# Antibody substitutions at the surface of a STAS domain-containing protein

The antibody Fv covers a largely helical surface of a STAS domain-containing protein from Actinomycetota, where exposed leucines and methionines lie among numerous arginines. All structures are computed, and each change in binding reflects a prediction model's assessment of the interface, not a measurement.

Target sequence: MVDFHDEPPFLRCSGDEDRTTQSRRRRALSRALRARGELVVDLSELAWADASLMLDLMMVARRLRQVGHGMVLRGAQPQIARLIELVGLHRLPGVRVEPAPA

Starting Fv: VH: QVQLQQSGPRLVRPSQTLSLTCAISGDSISANLVYWSWIRQSPSRGLEWLGRTLIVLGVYNDYAVSVKSRITVNPDTSRNQFTLQLNSVTPEDTALYYCARGLQDDGIPTYAFDYWGQGTLVTVSS VL: QSALTQPASVSGSPGQSITISCTGTSSDIDELPLVSWYQQHPDKAPKVLLYEVNERPSGVSSRFSGSKSGNTASLTISGLQAEDQADYHCSSVIGIDTIVFGGGTKLTVL

Co-folded model of the target and the binder:
């Protein structure tokens, strides 16, 4: 599940997110596109993802950067952190990565 | 220099499948974070983006809503090319079809297209 | 879907500046994000002039510039030349994965 909260901008990703759930997360991502500050993306409860989620987040980050806002990737579990590295989401300007809780 | 070479039939009958191929030279279909798209142009609708493909730990495609039920875009890494299949065509699918490479800015995808094929005029007629 | 609206034609004389507009017409296009502009000469594929409103790819003349205000983007061509006579297309994005084009504008250089 992908859920957006405003003030401060916060996007929570949990469970399994892949191409089959892509249409379900579009409303939350559309709200995140309008964030008025740095977007925190909480990945701590995300058990599984494919590249479709990472590609979506890359495009959100690009749109936020156009208006001067950054993105923080927080709490990715090891399998999600590897996916972030393989697609290069961590290399995007304005994207910061915070480690998963021990 | 990146070049996109298109091939495929120019006449297709209604209800059949339109199939086109875009061969890539000077770049790779699996180049990191590069989208490859199909775009068509007609007098009545102008330019119309149809869909795109990306290879990153698998194949990831996006399709325009208007054709999503009928379209497939397939990359072929062994031939360094990608194809368009559009099923159940009608005369409204008559158009000049282009393939295009997604423009990157600092290695990051954009929604722009920097290299285009020359175009293939496809007529759908009985 | 007429998601982006452009004037059908514009004209100008050599040496003048002209502006072509691109306006979002749907609630799905909010503030016209990530606008790109293309030049298309007859029987040729489109060529990108600008992306992300005003970013200019290498090899594109500084005579081409872009701006955006609210739901309207503009392409400005300064120092108009005969070779600028062409069709001009804008594009933008709906959501994060749907690319849309305007109807195109024919520029005539008088």
């Amino acid at each position: 599940m992908v859920d957006f909260h405003d003030e401060p901008p916060f996007l929570r990703c949990s469970g399994d997110e892949d191409r089959t759930t892509q249409s379900r997360r579009r409303r939350a991502l559309s709200r995140a596109l309008r964030a008025r500050g740095e977007l925190v993306v909480d990945l701590s409860e995300l058990a599984w993802a494919d590249a479709s989620l990472m590609l979506d987040l890359m495009m959100v980050a690009r749109r936020l950067r156009q208006v001067g806002h950054g993105m923080v990737l927080r709490g990715a579990q090891p399998q999600i952190a590897r996916l972030i590295e393989l697609v290069g989401l961590h290399r995007l300007p304005g994207v910061r990565v915070e480690p998963a809780p021990a | 220099q990146v070049q996109l070479q298109q091939s495929g039939p120019r006449l297709v009958r209604p209800s059949q499948t339109l199939s086109l191929t875009c061969a890539i030279s000077g770049d790779s279909i699996s180049a990191n974070l590069v989208y490859w798209s199909w775009i068509r142009q007609s007098p009545s609708r102008g330019l119309e983006w149809l869909g795109r493909t990306l290879i990153v730990l698998g194949v990831y495609n996006d399709y325009a809503v208007s054709v999503k039920s009928r379209i497939t875009v397939n990359p072929d890494t062994s031939r360094n090319q990608f194809t368009l299949q559009l099923n159940s065509v009608t005369p409204e699918d008559t158009a000049l079809y282009y393939c295009a490479r997604g423009l990157q800015d600092d290695g990051i995808p954009t929604y722009a297209f920097d290299y285009w094929g020359q175009g293939t005029l496809v007529t759908v007629s009985s | 879907q007429s998601a982006l609206t452009q004037p059908a034609s514009v004209s100008g004389s050599p040496g003048q500046s002209i502006t072509i507009s691109c306006t979002g017409t749907s609630s799905d296009i909010d503030e016209l994000p990530l606008v790109s502009w293309y030049q298309q000469h007859p029987d040729k594929a489109p060529k990108v002039l600008l992306y992300e409103v005003n970013e200019r790819p290498s090899g594109v003349s500084s005579r081409f510039s872009g701006s955006k205000s609210g739901n309207t983007a503009s392409l400005t061509i300064s120092g108009l030349q005969a070779e600028d006579q062409a069709d001009y297309h804008c594009s933008s994005v709906i959501g994060i994965d749907t690319i849309v084009f305007g109807g195109g504008t024919k520029l005539t250089v008088l």

Residues are numbered sequentially along each chain. Each mutant is compared with the parent, the best design up to that point.

## Heavy-chain I108F

Heavy-chain I108, in CDR-H3, rests against target R62 and L92. The model predicts that I108F strengthens the interface. Phenylalanine keeps both contacts and adds target A61, R65 and P93, probably because its ring reaches further across the nonpolar residues and arginine stems. This mutant becomes the parent.

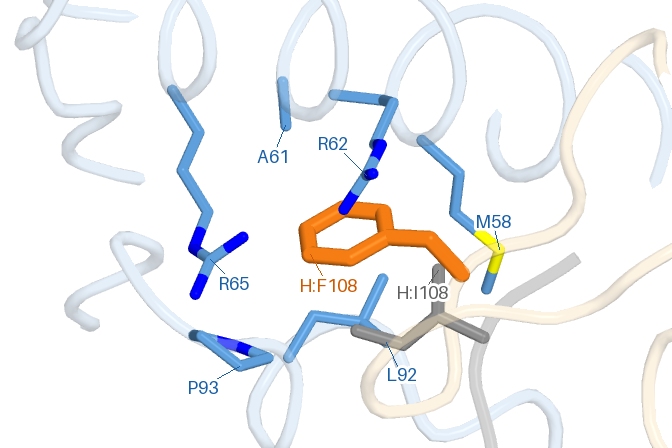
Heavy-chain I108F, with the old side chain in gray, the new one in orange, and target M58, A61, R62, R65, L92 and P93 in blue. These views use one predicted model apiece and draw its polar contacts as dashes; a bond that most other predictions lack is treated as absent in the text.

## Heavy-chain Y60W

In CDR-H2, heavy-chain Y60 lies against target R19, D50, A51, S52 and L55 and hydrogen-bonds to the A51 backbone. Predicted engagement of the target by the Y60W mutant is essentially unchanged. Tryptophan touches the same residues without the hydrogen bond, and its larger surface may offset that loss. The parent keeps tyrosine.

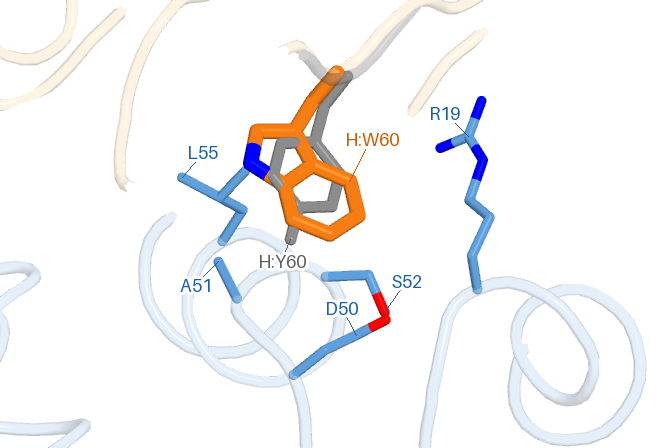
Heavy-chain Y60W beside target R19, D50, A51, S52 and L55.

## Heavy-chain Y60V and F108V

Valine replaces two heavy-chain aromatics: Y60, on the patch around target A51, and F108, against target A61, R62, R65, L92 and P93. With both substitutions, predicted affinity falls. Heavy-chain V60 reaches only target S52 and L55, and V108 only target R62 and L92. Reduced packing probably outweighs new contacts from heavy-chain V56 to target A51 and heavy-chain D62 to target Q22, although this mutant cannot apportion the loss. Neither valine is kept.

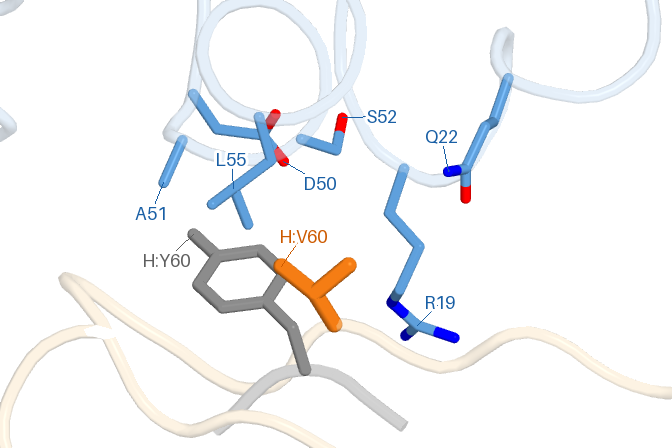
Heavy-chain Y60V with target R19, Q22, D50, A51, S52 and L55.

## Heavy-chain L54F

Heavy-chain L54, in CDR-H2, touches target L55. According to the model, L54F weakens the interface. The ring still meets target L55, and heavy-chain D62 gains a salt bridge to target R19, but heavy-chain L33, V56 and Y60 lose contact with target M58, L55 and S52, respectively. The added bulk appears to displace its neighbors, and leucine stays.

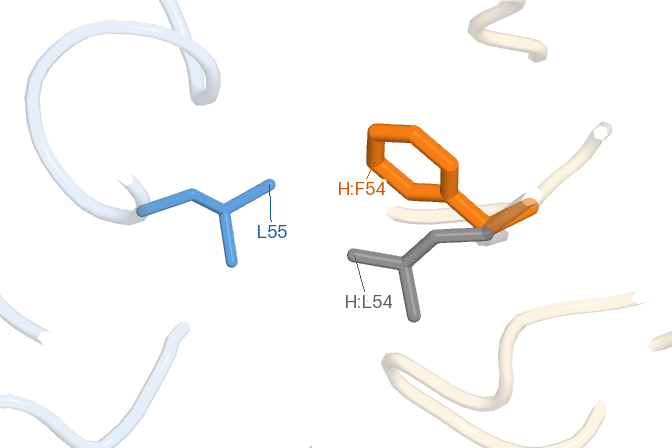
Heavy-chain L54F next to target L55.

## Heavy-chain V59E

Heavy-chain V59, also in CDR-H2, only grazes target R19. Modelled engagement by the V59E mutant stays near the parent's level. The glutamate forms a backbone-mediated hydrogen bond with target R19, and light-chain L32 meets target L33. No salt bridge appears, which may explain why the charge adds little. The substitution is not retained.

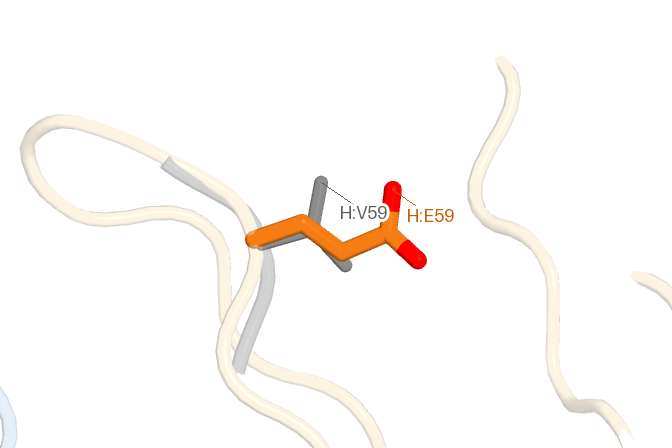
Heavy-chain V59E, with no target residue near enough to be drawn.

## Heavy-chain D106N and light-chain D30E

Heavy-chain D106, in CDR-H3, pairs with target R65 and touches P93, while light-chain D30, in CDR-L1, pairs with target R34. When D106N and D30E enter the binder, expected affinity holds. The asparagine has no stable target contact and the glutamate merely brushes target R34. Both salt bridges thus seem dispensable, perhaps because water competes for these charges. The parent is unchanged.

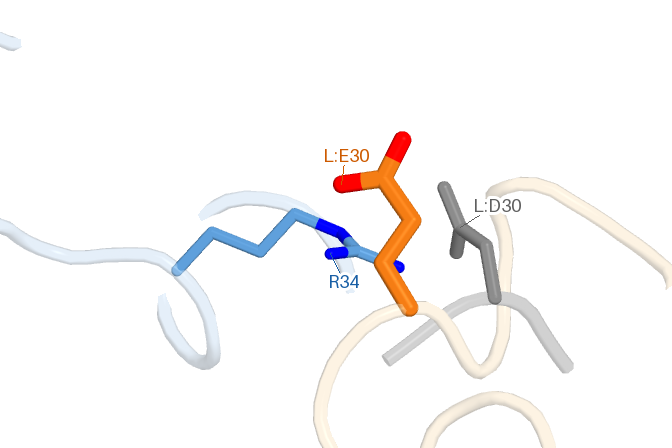
Light-chain D30E near target R34.

## Heavy-chain F108L

Leucine replaces the heavy-chain F108 ring that covers target A61, R62, R65, L92 and P93. The model indicates that F108L leaves the interface about as strong as before. In a shifted pose, leucine lies against target G88, R91 and L92. Heavy-chain L33 moves from target M58 to V87, and backbone hydrogen bonds form with target R62 and Q66. Meanwhile, heavy-chain D105 loses its salt bridge to target R62, and heavy-chain V56 leaves target L55. These exchanges appear to balance, and the parent keeps phenylalanine.

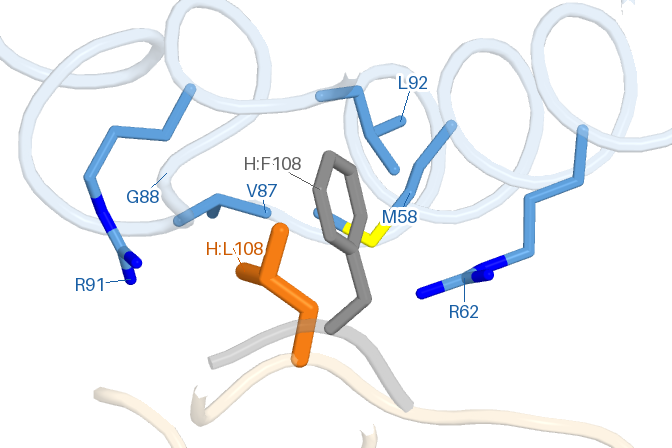
Heavy-chain F108L, with the old binder superimposed on the new pose, among target M58, R62, V87, G88, R91 and L92.

## Heavy-chain G107R

Heavy-chain G107, in CDR-H3, has only marginal contact with target L92. Computed engagement by the G107R mutant is about the same. Arginine donates a hydrogen bond to the backbone of target R91, a gain possibly cancelled by the cost of ordering a long cationic side chain beside a basic surface. Glycine remains.

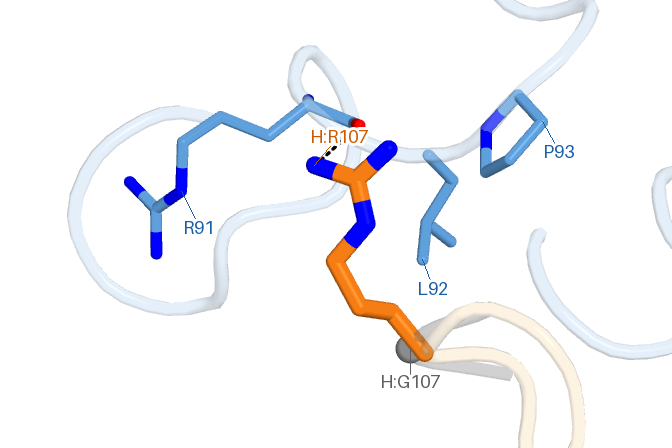
Heavy-chain G107R alongside target R91, L92 and P93.

## Heavy-chain Y60W and F108I

This mutant alters heavy-chain Y60, on the patch around target A51, and heavy-chain F108, which spans target R62 and L92 and their neighbors. With Y60W and F108I in place, predicted affinity falls sharply. Tryptophan again preserves packing without the hydrogen bond, whereas isoleucine contacts only target R62 and L92. Since Y60W alone is neutral, F108I is the likelier cause. Neither is carried forward.

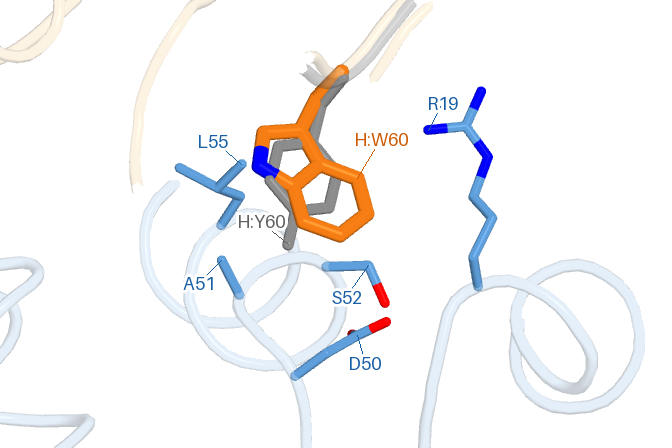
Heavy-chain Y60W in the double mutant, with target R19, D50, A51, S52 and L55.

## Heavy-chain F108V

Here valine alone replaces heavy-chain F108, which contacts target A61, R62, R65, L92 and P93. The model predicts a weaker interface. Valine retains only target R62 and L92, suggesting that a short, β-branched side chain lacks the necessary reach. This substitution could by itself account for the result with two valines, and it is not kept.

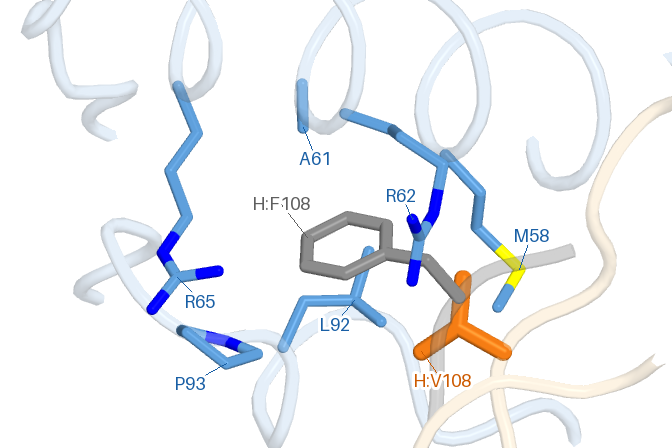
Heavy-chain F108V with target M58, A61, R62, R65, L92 and P93.

## Light-chain I29V and P33L

In CDR-L1, light-chain I29 makes no persistent target contact, and light-chain P33 touches target R63. Predicted engagement by the I29V/P33L mutant increases. Valine likewise stays off the target, while leucine keeps target R63 and adds V67; heavy-chain P109 loses contact with target M59. Replacing proline may help the loop settle against the helix, but an indirect effect of I29V cannot be excluded. Both substitutions pass into the parent.

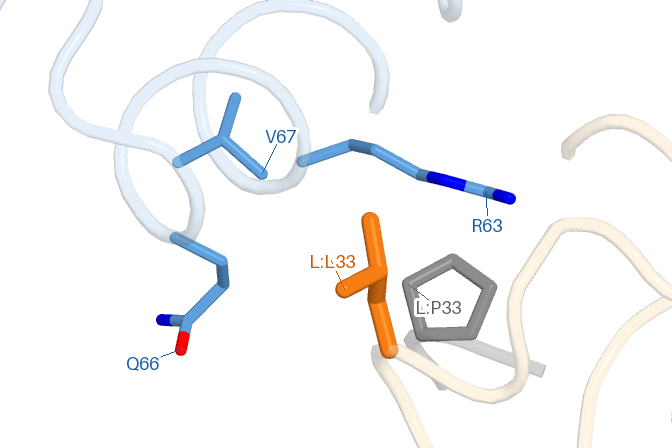
Light-chain P33L facing target R63, Q66 and V67.

## Heavy-chain Y111F and light-chain L33V

Heavy-chain Y111, in CDR-H3, sits on target M59, and light-chain L33 on target R63 and V67. When Y111F and L33V are introduced, computed affinity holds. Phenylalanine preserves the contact with target M59, suggesting that the hydroxyl is unnecessary, and valine meets target Q66. Added packing of heavy-chain P109 on target M59 and light-chain L34 on target R63 may compensate for the smaller side chain. The pair is not adopted.

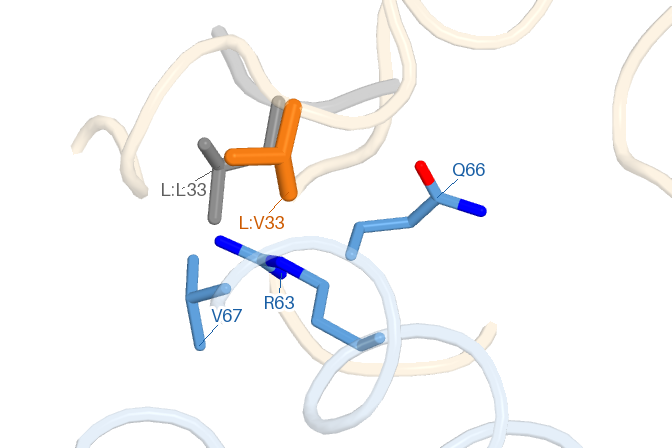
Light-chain L33V beside target R63, Q66 and V67.

## Heavy-chain F108I

In the current parent, heavy-chain F108 lies against target M58, R91 and L92. The model finds that F108I greatly weakens the interface. Isoleucine keeps target M58 and L92 but loses R91, and heavy-chain P109 separates from target M58. Because leucine, its isomer, is tolerated in an earlier parent, β-branching is a more plausible cause than size. Phenylalanine stays.

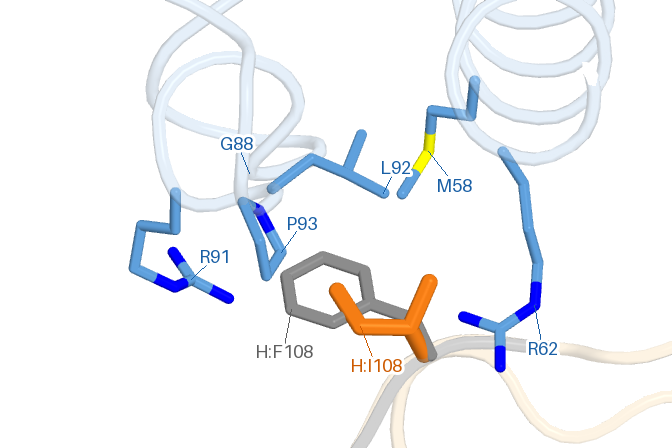
Heavy-chain F108I among target M58, R62, G88, R91, L92 and P93.

## Light-chain G95D

Light-chain G95, in CDR-L3, makes only glancing contact with target S30, L33 and R63. Modelled engagement by the G95D mutant grows stronger. Aspartate packs against target S30 and hydrogen-bonds to it, probably anchoring the loop, and its charge may suit the basic surroundings. Heavy-chain D62, P109 and T110 gain contacts with target Q22, M59 and R62, respectively, while light-chain D30 and L33 lose theirs with target R34 and V67. This mutant becomes the parent.

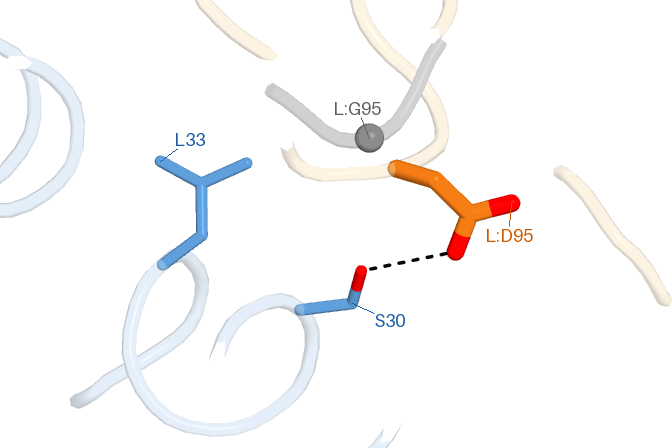
Light-chain G95D next to target S30 and L33.

## Heavy-chain F108K

Lysine replaces heavy-chain F108 where it meets target M58, R91 and L92. With F108K in the binder, predicted affinity falls. Lysine contacts target M58, G88 and L92, and heavy-chain V56 loses target L55. A positive charge is probably ill suited to a nonpolar site bordered by arginines. The substitution is not kept.

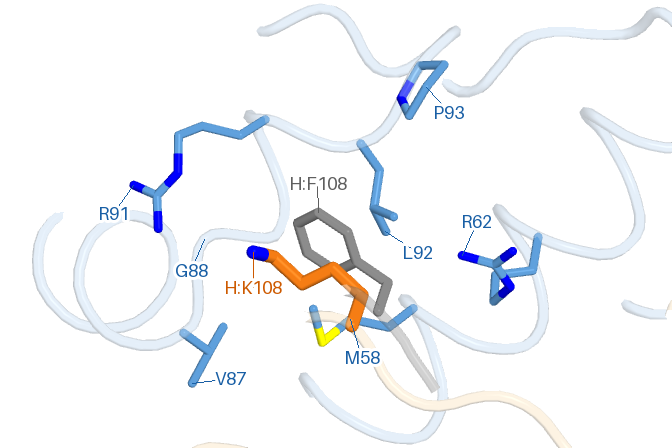
Heavy-chain F108K with target M58, R62, V87, G88, R91, L92 and P93.

## Heavy-chain F108 with light-chain V29, L33 and D95

The best design combines heavy-chain I108F with light-chain I29V, P33L and G95D. Its interface is predicted with confidence and ranks far above that of the starting Fv.

Final Fv: VH: QVQLQQSGPRLVRPSQTLSLTCAISGDSISANLVYWSWIRQSPSRGLEWLGRTLIVLGVYNDYAVSVKSRITVNPDTSRNQFTLQLNSVTPEDTALYYCARGLQDDGFPTYAFDYWGQGTLVTVSS VL: QSALTQPASVSGSPGQSITISCTGTSSDVDELLLVSWYQQHPDKAPKVLLYEVNERPSGVSSRFSGSKSGNTASLTISGLQAEDQADYHCSSVIDIDTIVFGGGTKLTVL

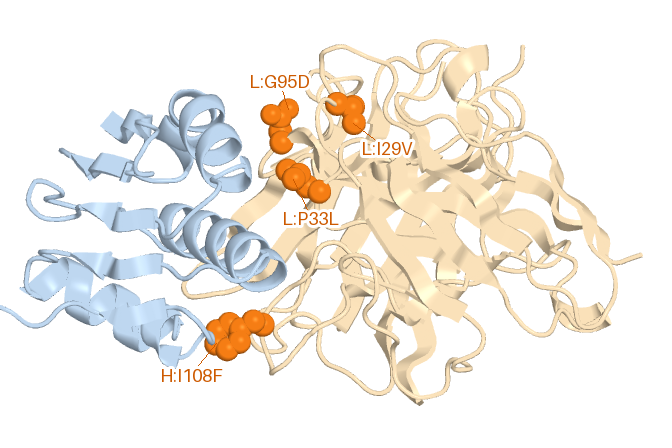
The final complex, with the target in pale blue, the binder in pale orange, and side chains that differ from the start as orange spheres.

The predictions favor a nonpolar center with acidic residues around it. Heavy-chain position 108, facing target M58, R91 and L92, suits phenylalanine and tolerates leucine. Heavy-chain position 60 accepts either tyrosine or tryptophan over the patch around target A51, while heavy-chain L54 and Y111 cover target L55 and M59. On the light chain, the model favors aspartate at position 95, opposite target S30, and an aliphatic residue in place of proline at 33, tested only alongside V29.

Heavy-chain D105 and light-chain E31, E52 and D97 pair with target arginines, although not every salt bridge appears necessary and an extra peripheral hydrogen bond need not help. The predictions argue against β-branched residues or lysine at heavy-chain 108, and against the bulk of phenylalanine at heavy-chain 54.